The binder covered a surface of ribosome-binding factor A where loops, helical segments and a short stretch of strand present a mixture of nonpolar and charged side chains.

Target sequence: MAVRQHRVASIIKKDISEIIQFDLKDPNVGFCTITDVEVTNDYSYAKIYVSFIGKYERKQAGLKALNHAKGYIRSQLGSKLSMRKVPELIFVLDDSIEKGQLIDSIISQTKQ

Starting minibinder, 89 residues: GLQELLRAILRNVDASRFDGALRAIEEAMRLVRNEPDLAWYFGKLKPRVRMLKREYESGSPKARGTRAYLRGLIKIAMEIVRDWLEANQ

Predicted starting complex, target first:
């Protein structure tokens, strides 16, 4: 990604995380983390990678809840972005990151 | 045990006893410290309790929705804990 796309993706990742954590009032989303965001060159689409805790059925319920709230989340994102064009959101389950911690004599937050 | 602490968190949230809810969350995290993923995810409840506290104390209309959301998350945590306990028996 170009430098500007990378910055936009980082902003979207932060904003979507805040929207899900603080603005979306659907507990069926459960406990999830935005692990990465990719935007197209023209900013028409943003692919949002999401990791959930729980069994497969819980993860599917969480993803379904996010997709059901897609319009609301996009609307909230539009209010936070200073851009003319707000991308369409594509939520993708990221199973490879569900062990969202890397253990090893862990330092800061994982020392607990 | 652990299910009783989660019920205590729920009771404290319902009663707007937010410092009590935070203490019960920390106690629950200590009980599952041998499961770092569970302990870390229970810690995610803390900023949501603090958000509800702030909204409640400021009279924000958002507090009602945040409380309902937090209640739902605690109930899902109970479900996750039940699955975890059953898997370890």
């Amino acid at each position: 990604m170009a430098v500007r796309q990378h910055r936009v993706a980082s902003i979207i990742k932060k904003d979507i995380s805040e929207i899900i954590q603080f603005d979306l009032k659907d507990p069926n989303v459960g406990f999830c983390t935005i692990t990465d965001v990719e935007v197209t060159n023209d900013y028409s689409y943003a692919k949002i990678y999401v990791s959930f805790i729980g069994k497969y059925e819980r993860k599917q319920a969480g993803l379904k809840a996010l997709n059901h709230a897609k319009g609301y989340i996009r609307s909230q994102l539009g209010s936070k972005l200073s851009m003319r064009k707000v991308p369409e959101l594509i939520f993708v389950l990221d199973d490879s990151i569900e062990k969202g911690q890397l253990i090893d004599s862990i330092i800061s937050q994982t020392k607990q | 045990g652990l299910q009783e602490l989660l019920r205590a968190i729920l009771r404290n949230v319902d009663a707007s006893r937010f410092d009590g809810a935070l203490r019960a969350i920390e106690e629950a995290m200590r009980l599952v410290r041998n499961e770092p993923d569970l302990a870390w995810y229970f810690g995610k409840l803390k900023p949501r309790v603090r958000m509800l506290k702030r909204e409640y104390e400021s009279g924000s209309p958002k507090a009602r929705g945040t409380r309902a959301y937090l209640r739902g998350l605690i109930k899902i945590a109970m479900e996750i804990v039940r699955d975890w306990l059953e898997a370890n028996q």

All structures and outcomes described here were computed predictions, not experimental measurements. Each design was made from, and compared with, the best one so far, called the reference. Residues belong to the binder unless assigned to the target.

## Design 1: Glu79Tyr

Glu79 lay in helix 4, with unknown contacts because the starting binder could not be placed reliably on the target. The Glu79Tyr variant was predicted to be looser than the reference and was dropped. Its placement was also uncertain, so no contact explained the result.

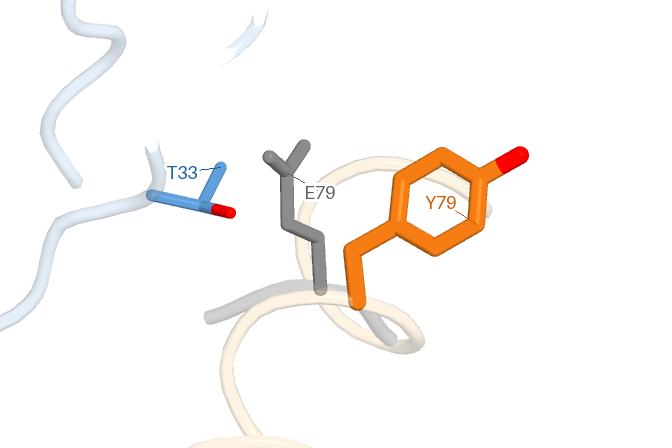
Glu79Tyr near target Thr33, with the old side chain superposed in gray, the new one orange and the target blue. Throughout, dashed lines are the polar contacts of just the one model drawn; the text goes by what most predictions agree on, which may be fewer bonds.

## Design 2: Met29Glu + Met51Glu

Methionines in helices 2 and 3, neither with assignable contacts, became glutamates. In the predictions, the pair appeared to compromise binding and was not kept. The binding mode remained unresolved, and neither added charge could be singled out.

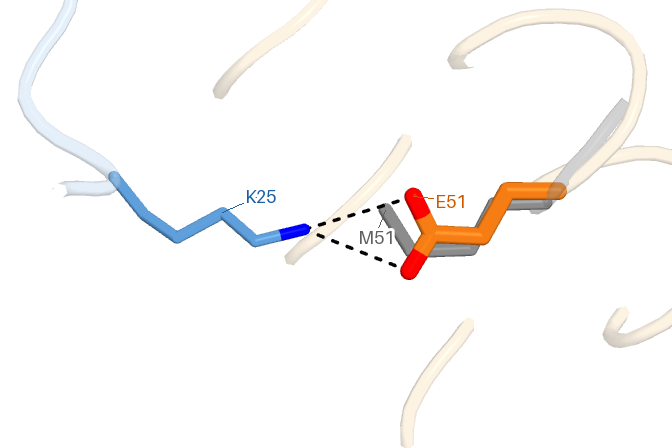
Met51Glu near target Lys25, with the two binders superposed.

## Design 3: Met51His + Gly65Ser

Met51 in helix 3 and Gly65 in helix 4 had no established partners. Once histidine and serine were introduced, the modelled interaction weakened, and the reference stood. No dependable structure emerged to suggest why.

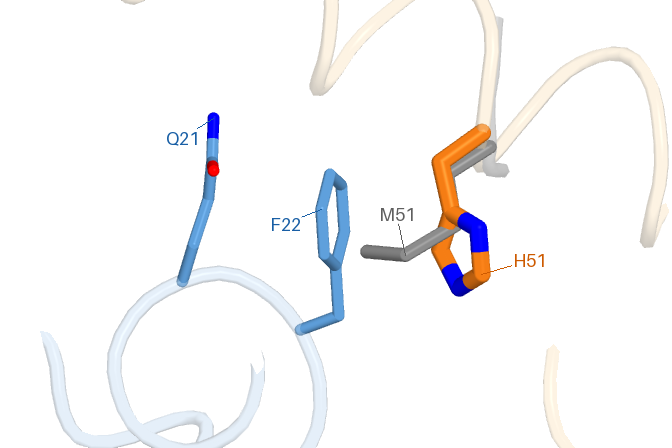
Met51His with target Gln21 and Phe22.

## Design 4: Ile80Val

Ile80 in helix 4, its contacts likewise undefined, was shortened by one carbon. Introducing valine lowered the predicted affinity, so isoleucine stayed. A loss of nonpolar surface was plausible, but the complex was too uncertain to show it.

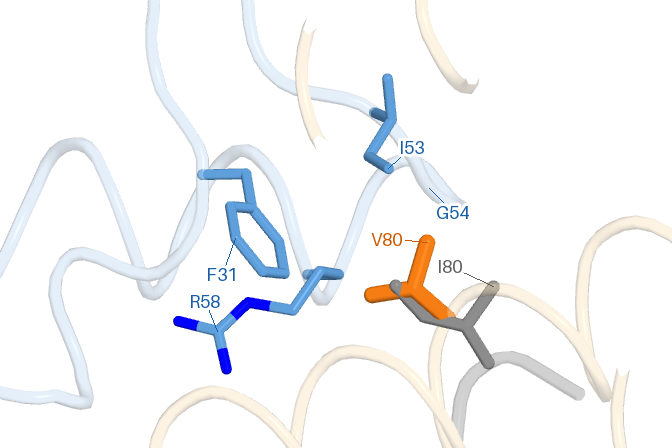
Ile80Val with target Phe31, Ile53, Gly54 and Arg58.

## Design 5: Tyr41Met

Tyr41 in helix 3, with no assignable partner, was replaced by flexible, nonpolar methionine. This design was predicted to be far tighter and became the reference. The binder now took a well-defined position, with Met41 against target Phe31. Methionine probably adapted to that ring where the bulky, rigid tyrosine could not.

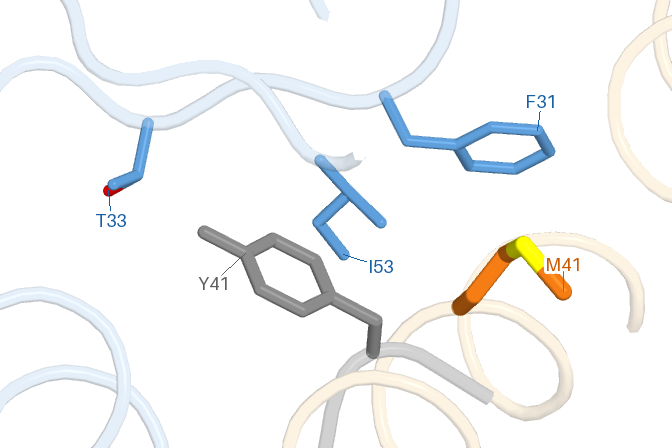
Tyr41Met with target Phe31, Thr33 and Ile53.

## Design 6: Met41Tyr + Glu55Trp

In helix 3, Met41 rested on target Phe31, while Glu55 grazed target Lys25. Aromatic residues at both positions appeared to compromise computed binding severely and were rejected. The complex became uncertain again. Restoring tyrosine may have sufficed, given design 5, although tryptophan could have contributed.

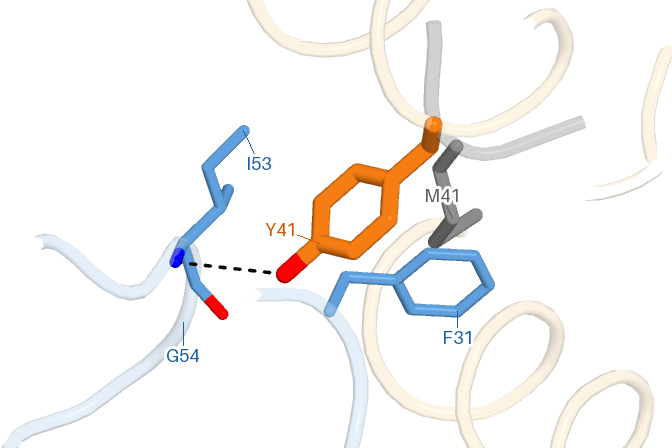
Met41Tyr with target Phe31, Ile53 and Gly54.

## Design 7: Lys44Met + Arg48Pro

Also in helix 3, Lys44 lay against target Phe31, and Arg48 leaned on target Gln21 and hydrogen-bonded to its backbone. With both substitutions in place, the predicted interaction strengthened, giving a new reference.

Met44 kept the contact with target Phe31, whereas Pro48 had no persistent partner. Farther along, Met51 met target Lys25, and Glu55 formed a salt bridge with that lysine. Methionine may have covered the ring without the cost of burying a charge, or proline may have adjusted the helix. The two effects were not separated.

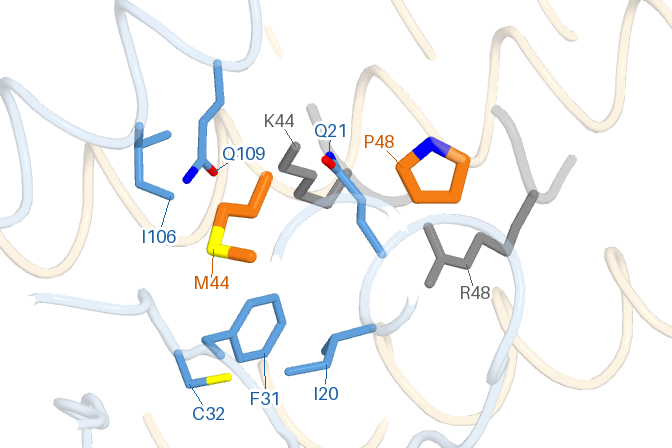
Lys44Met + Arg48Pro with target residues including Ile20, Gln21, Phe31 and Cys32.

## Design 8: Ile76Leu + Ala77Leu

In helix 4, Ile76 touched target Phe31 and Arg58, and Ala77 abutted the same phenylalanine. Introducing two leucines sharply lowered the expected affinity, and neither was retained. Both preserved those contacts, and Leu76 also reached target Gly30, but Leu73 lost that glycine and Met51 left target Lys25. Extra bulk at position 77 may have pushed neighbours off the surface, though the altered branching at 76 could also have mattered.

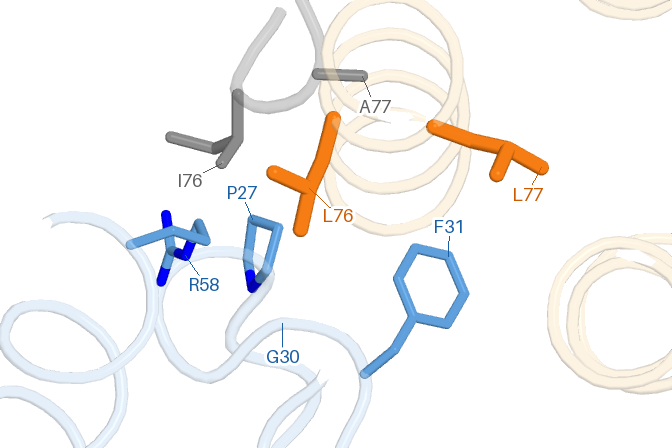
Ile76Leu + Ala77Leu with target Pro27, Gly30, Phe31 and Arg58.

## Design 9: Met44Gln + Ala68Pro

Met44 contacted target Phe31, while Ala68 in helix 4 made no lasting contact. The variant was predicted to be about as tight as the reference, which was kept. Gln44 still lay on the ring and Pro68 remained unengaged, suggesting that position 44 tolerated a polar chain of similar length. Met51 parted from target Lys25 without evident net cost.

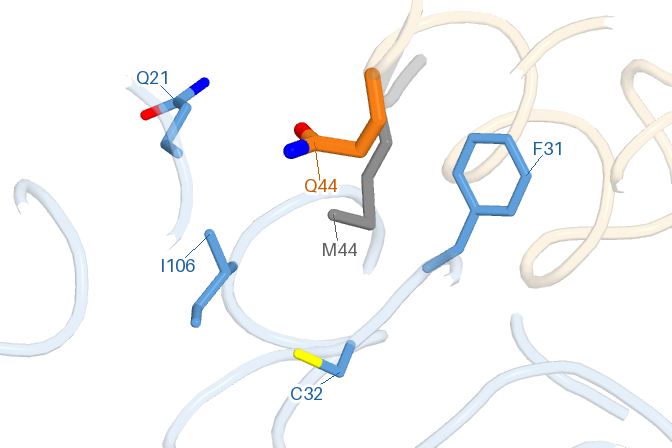
Met44Gln with target Gln21, Phe31, Cys32 and Ile106.

## Design 10: Asp37Met + Ile76Gln

Asp37 in helix 3 only brushed target Ile53, and Ile76 sat against target Phe31 and Arg58. As modelled, the substitutions impaired binding and were discarded. Met37 settled onto target Ile53. Gln76 hydrogen-bonded to target Arg58 and the backbone of target Pro27, but no longer covered the phenylalanine. Those bonds, formed in competition with water, may not have repaid the lost nonpolar contact.

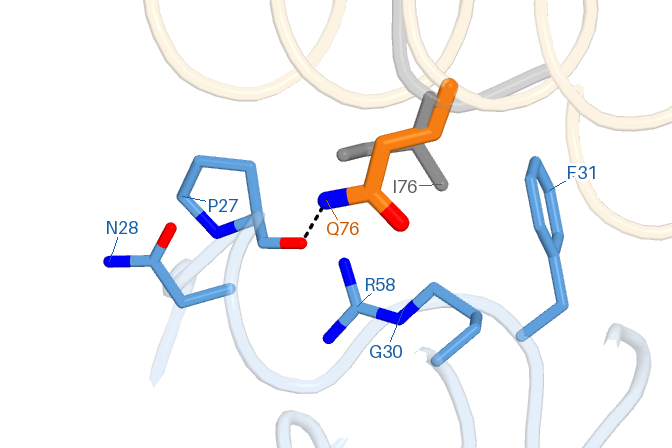
Ile76Gln with target Pro27, Asn28, Gly30, Phe31 and Arg58.

## Design 11: Met41Val + Glu55Ile

Met41 spanned target Phe31 and Ile53, and Glu55 was paired with target Lys25. After both became β-branched residues, the computed interaction weakened, and the reference was unchanged. Val41 retained both partners and Met44 gained target Gln21, but the salt bridge vanished and Leu73 left target Gly30. The missing charge pair was a likely cause, although valine is also shorter than methionine and less suited to a helix.

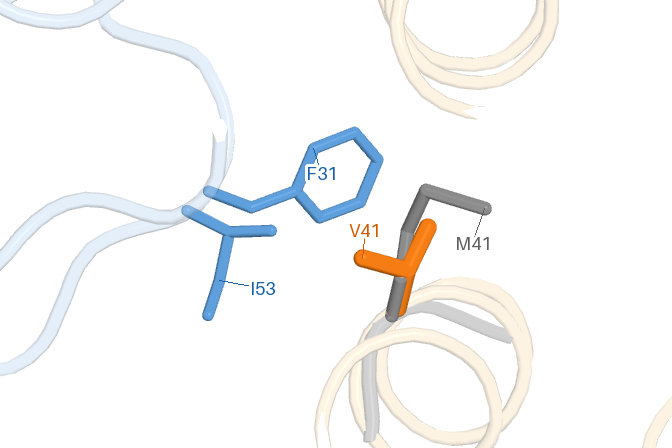
Met41Val with target Phe31 and Ile53, the two binders superposed.

## Design 12: Arg82Glu

Arg82 in helix 4 had no regular partner on the target. Reversing its charge left the predicted affinity about the same, and the substitution was not adopted. Glu82 was equally uninvolved, as expected for a position outside the interface. Met51 again lost target Lys25, suggesting that this contact mattered little.

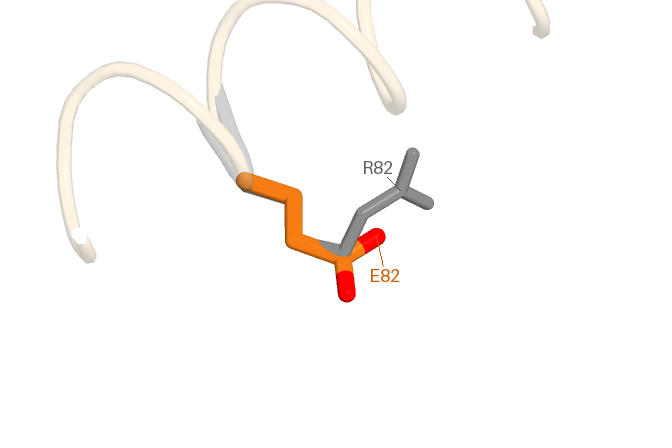
Arg82Glu, with no target residue near enough to be drawn.

## Design 13: Trp40Lys + Leu73Gln

Trp40 in helix 3 covered target Cys32 and Ile53, and Leu73 in helix 4 covered target Gly30 and Phe31. The variant was predicted to be far looser and was rejected. It could no longer be placed reliably. Making both helices more polar probably disrupted the hydrophobic binding face, though each substitution's share was unknown.

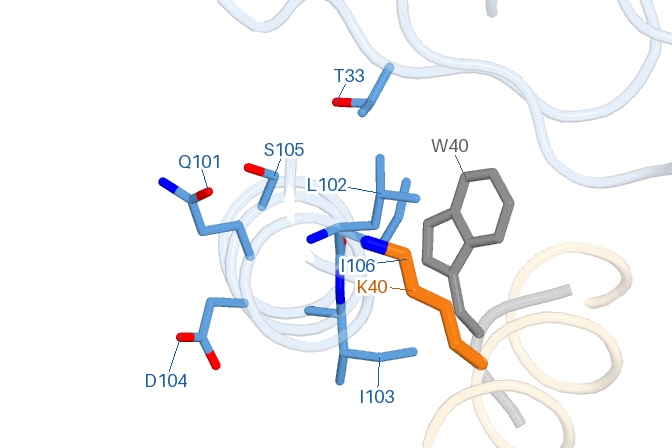
Trp40Lys overlaid on the reference complex, with target Thr33 and Gln101 through Ile106.

## Design 14: Trp40Leu + Ile76Val

Trp40, on target Cys32 and Ile53, and Ile76, on target Phe31 and Arg58, were exchanged for smaller nonpolar residues. In the predictions, the pair appeared to boost binding, and this design became the reference. Leu40 retained only target Ile53, while Val76 kept both partners. Less bulk may have let the helices seat more comfortably, but the contacts alone did not explain the gain.

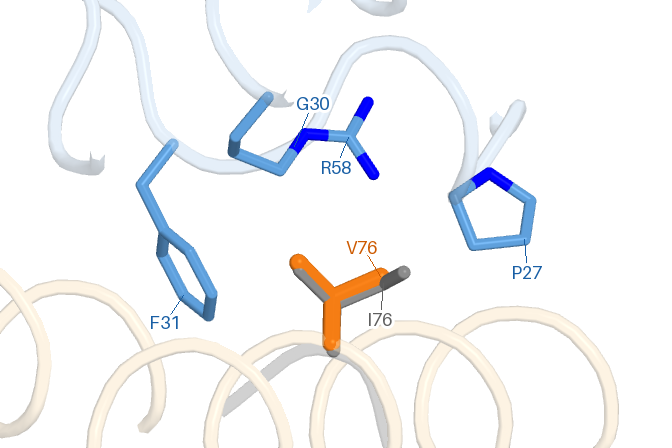
Ile76Val with target Pro27, Gly30, Phe31 and Arg58.

## Design 15: Val76Lys + Ile80Met

Val76 and Ile80, one turn apart, both touched target Phe31 and Arg58, and Ile80 also reached target Ile53. Once they were replaced, the modelled interaction weakened greatly, and the reference stood.

Lys76 merely skimmed target Pro27, Asn28 and Phe31, and Met80 lost target Arg58. Met41 and Leu73 left target Ile53 and Gly30, respectively. New contacts, including a salt bridge from Asp83 to target Arg58, did not compensate. A positive charge was probably ill suited to a nonpolar site beside that arginine, although Met80 may have shared the cost.

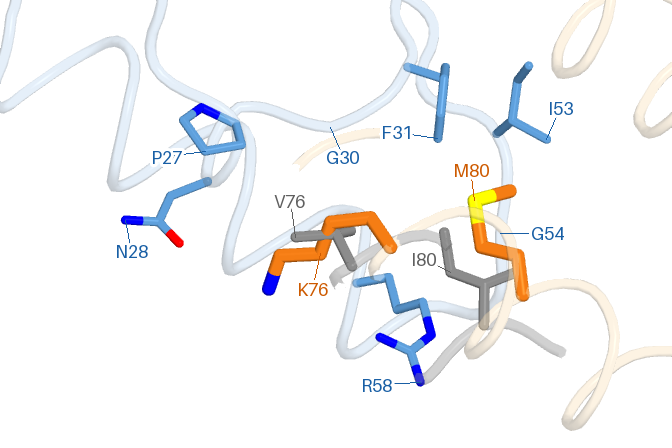
Val76Lys + Ile80Met with target residues including Pro27, Phe31, Ile53 and Arg58.

## Design 16: Leu40Ile + Met44Gln

Leu40 rested on target Ile53, and Met44 on target Phe31. Introducing isoleucine and glutamine roughly preserved the computed affinity, and neither was carried forward. Both contacts survived, Gln44 added hydrogen bonds to target Thr33 and the backbone of target Cys32, and Pro47 met target Phe22. The new bonds may only have offset the cost of stripping water from the amide.

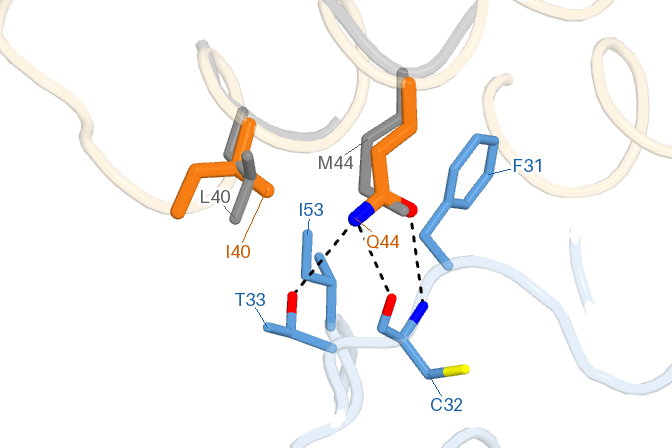
Leu40Ile + Met44Gln with target Phe31, Cys32, Thr33 and Ile53.

## Design 17: Met51Glu + Tyr56Val

In helix 3, Met51 now lay against target Phe22, and Tyr56 had no consistent contact. Predicted binding was essentially indistinguishable from that of the reference, which was retained. Glu51 formed a salt bridge with target Lys25, apparently a fair trade for the nonpolar contact, while Val56 stayed off the interface. Met51Glu had fared worse in design 2, but in a different background and with another accompanying substitution.

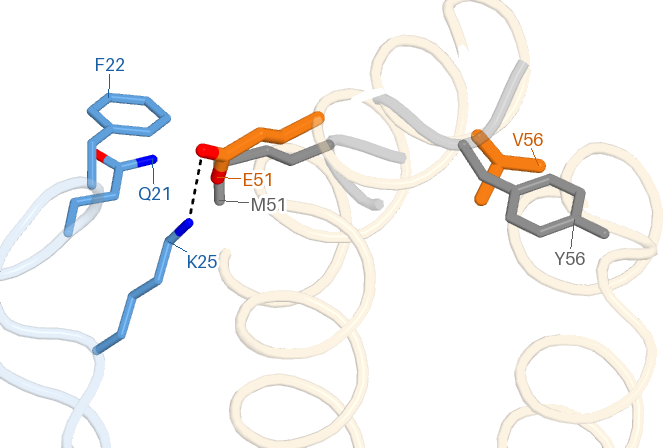
Met51Glu + Tyr56Val with target Gln21, Phe22 and Lys25.

## Overall ranking and target preferences

Design 14 ranked best, with predicted binding far better than that of the start. It carried Trp40Leu + Tyr41Met + Lys44Met + Arg48Pro + Ile76Val.

Final sequence: GLQELLRAILRNVDASRFDGALRAIEEAMRLVRNEPDLALMFGMLKPPVRMLKREYESGSPKARGTRAYLRGLIKVAMEIVRDWLEANQ

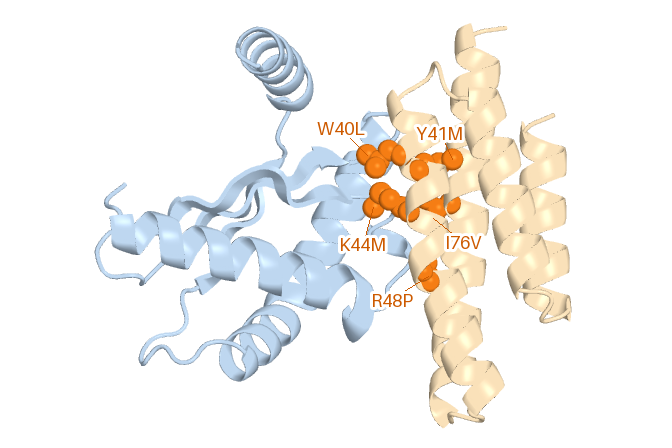
The final complex, with the target pale blue, the binder pale orange and side chains differing from the start as orange spheres.

The predictions favored a two-helix nonpolar face around target Phe31, built from Met41, Met44, Leu45, Leu73, Val76, Ala77 and Ile80. Leu40, Met41 and Ile80 covered target Ile53. Methionine over tyrosine at position 41 was the clearest preference, since most others rested on paired substitutions. Position 40 accepted leucine or isoleucine, 44 accepted methionine or glutamine, and 76 did best with a compact, branched hydrophobic residue.

At the rim, the favored design engaged target Lys25 through a salt bridge from Glu55 and a hydrogen bond from Thr66. Tyr69 lay along target Lys25 to Pro27, and Asp83 paired with target Lys55. Position 51 could take methionine or glutamate once the interface had formed.

The predictions disfavored shortening Ile80, as well as designs that enlarged Ala77, removed the Glu55 charge, put a polar residue at 76, or made 40 and 73 polar together. Added hydrogen bonds and salt bridges did not rescue designs that gave up nonpolar contact with target Phe31.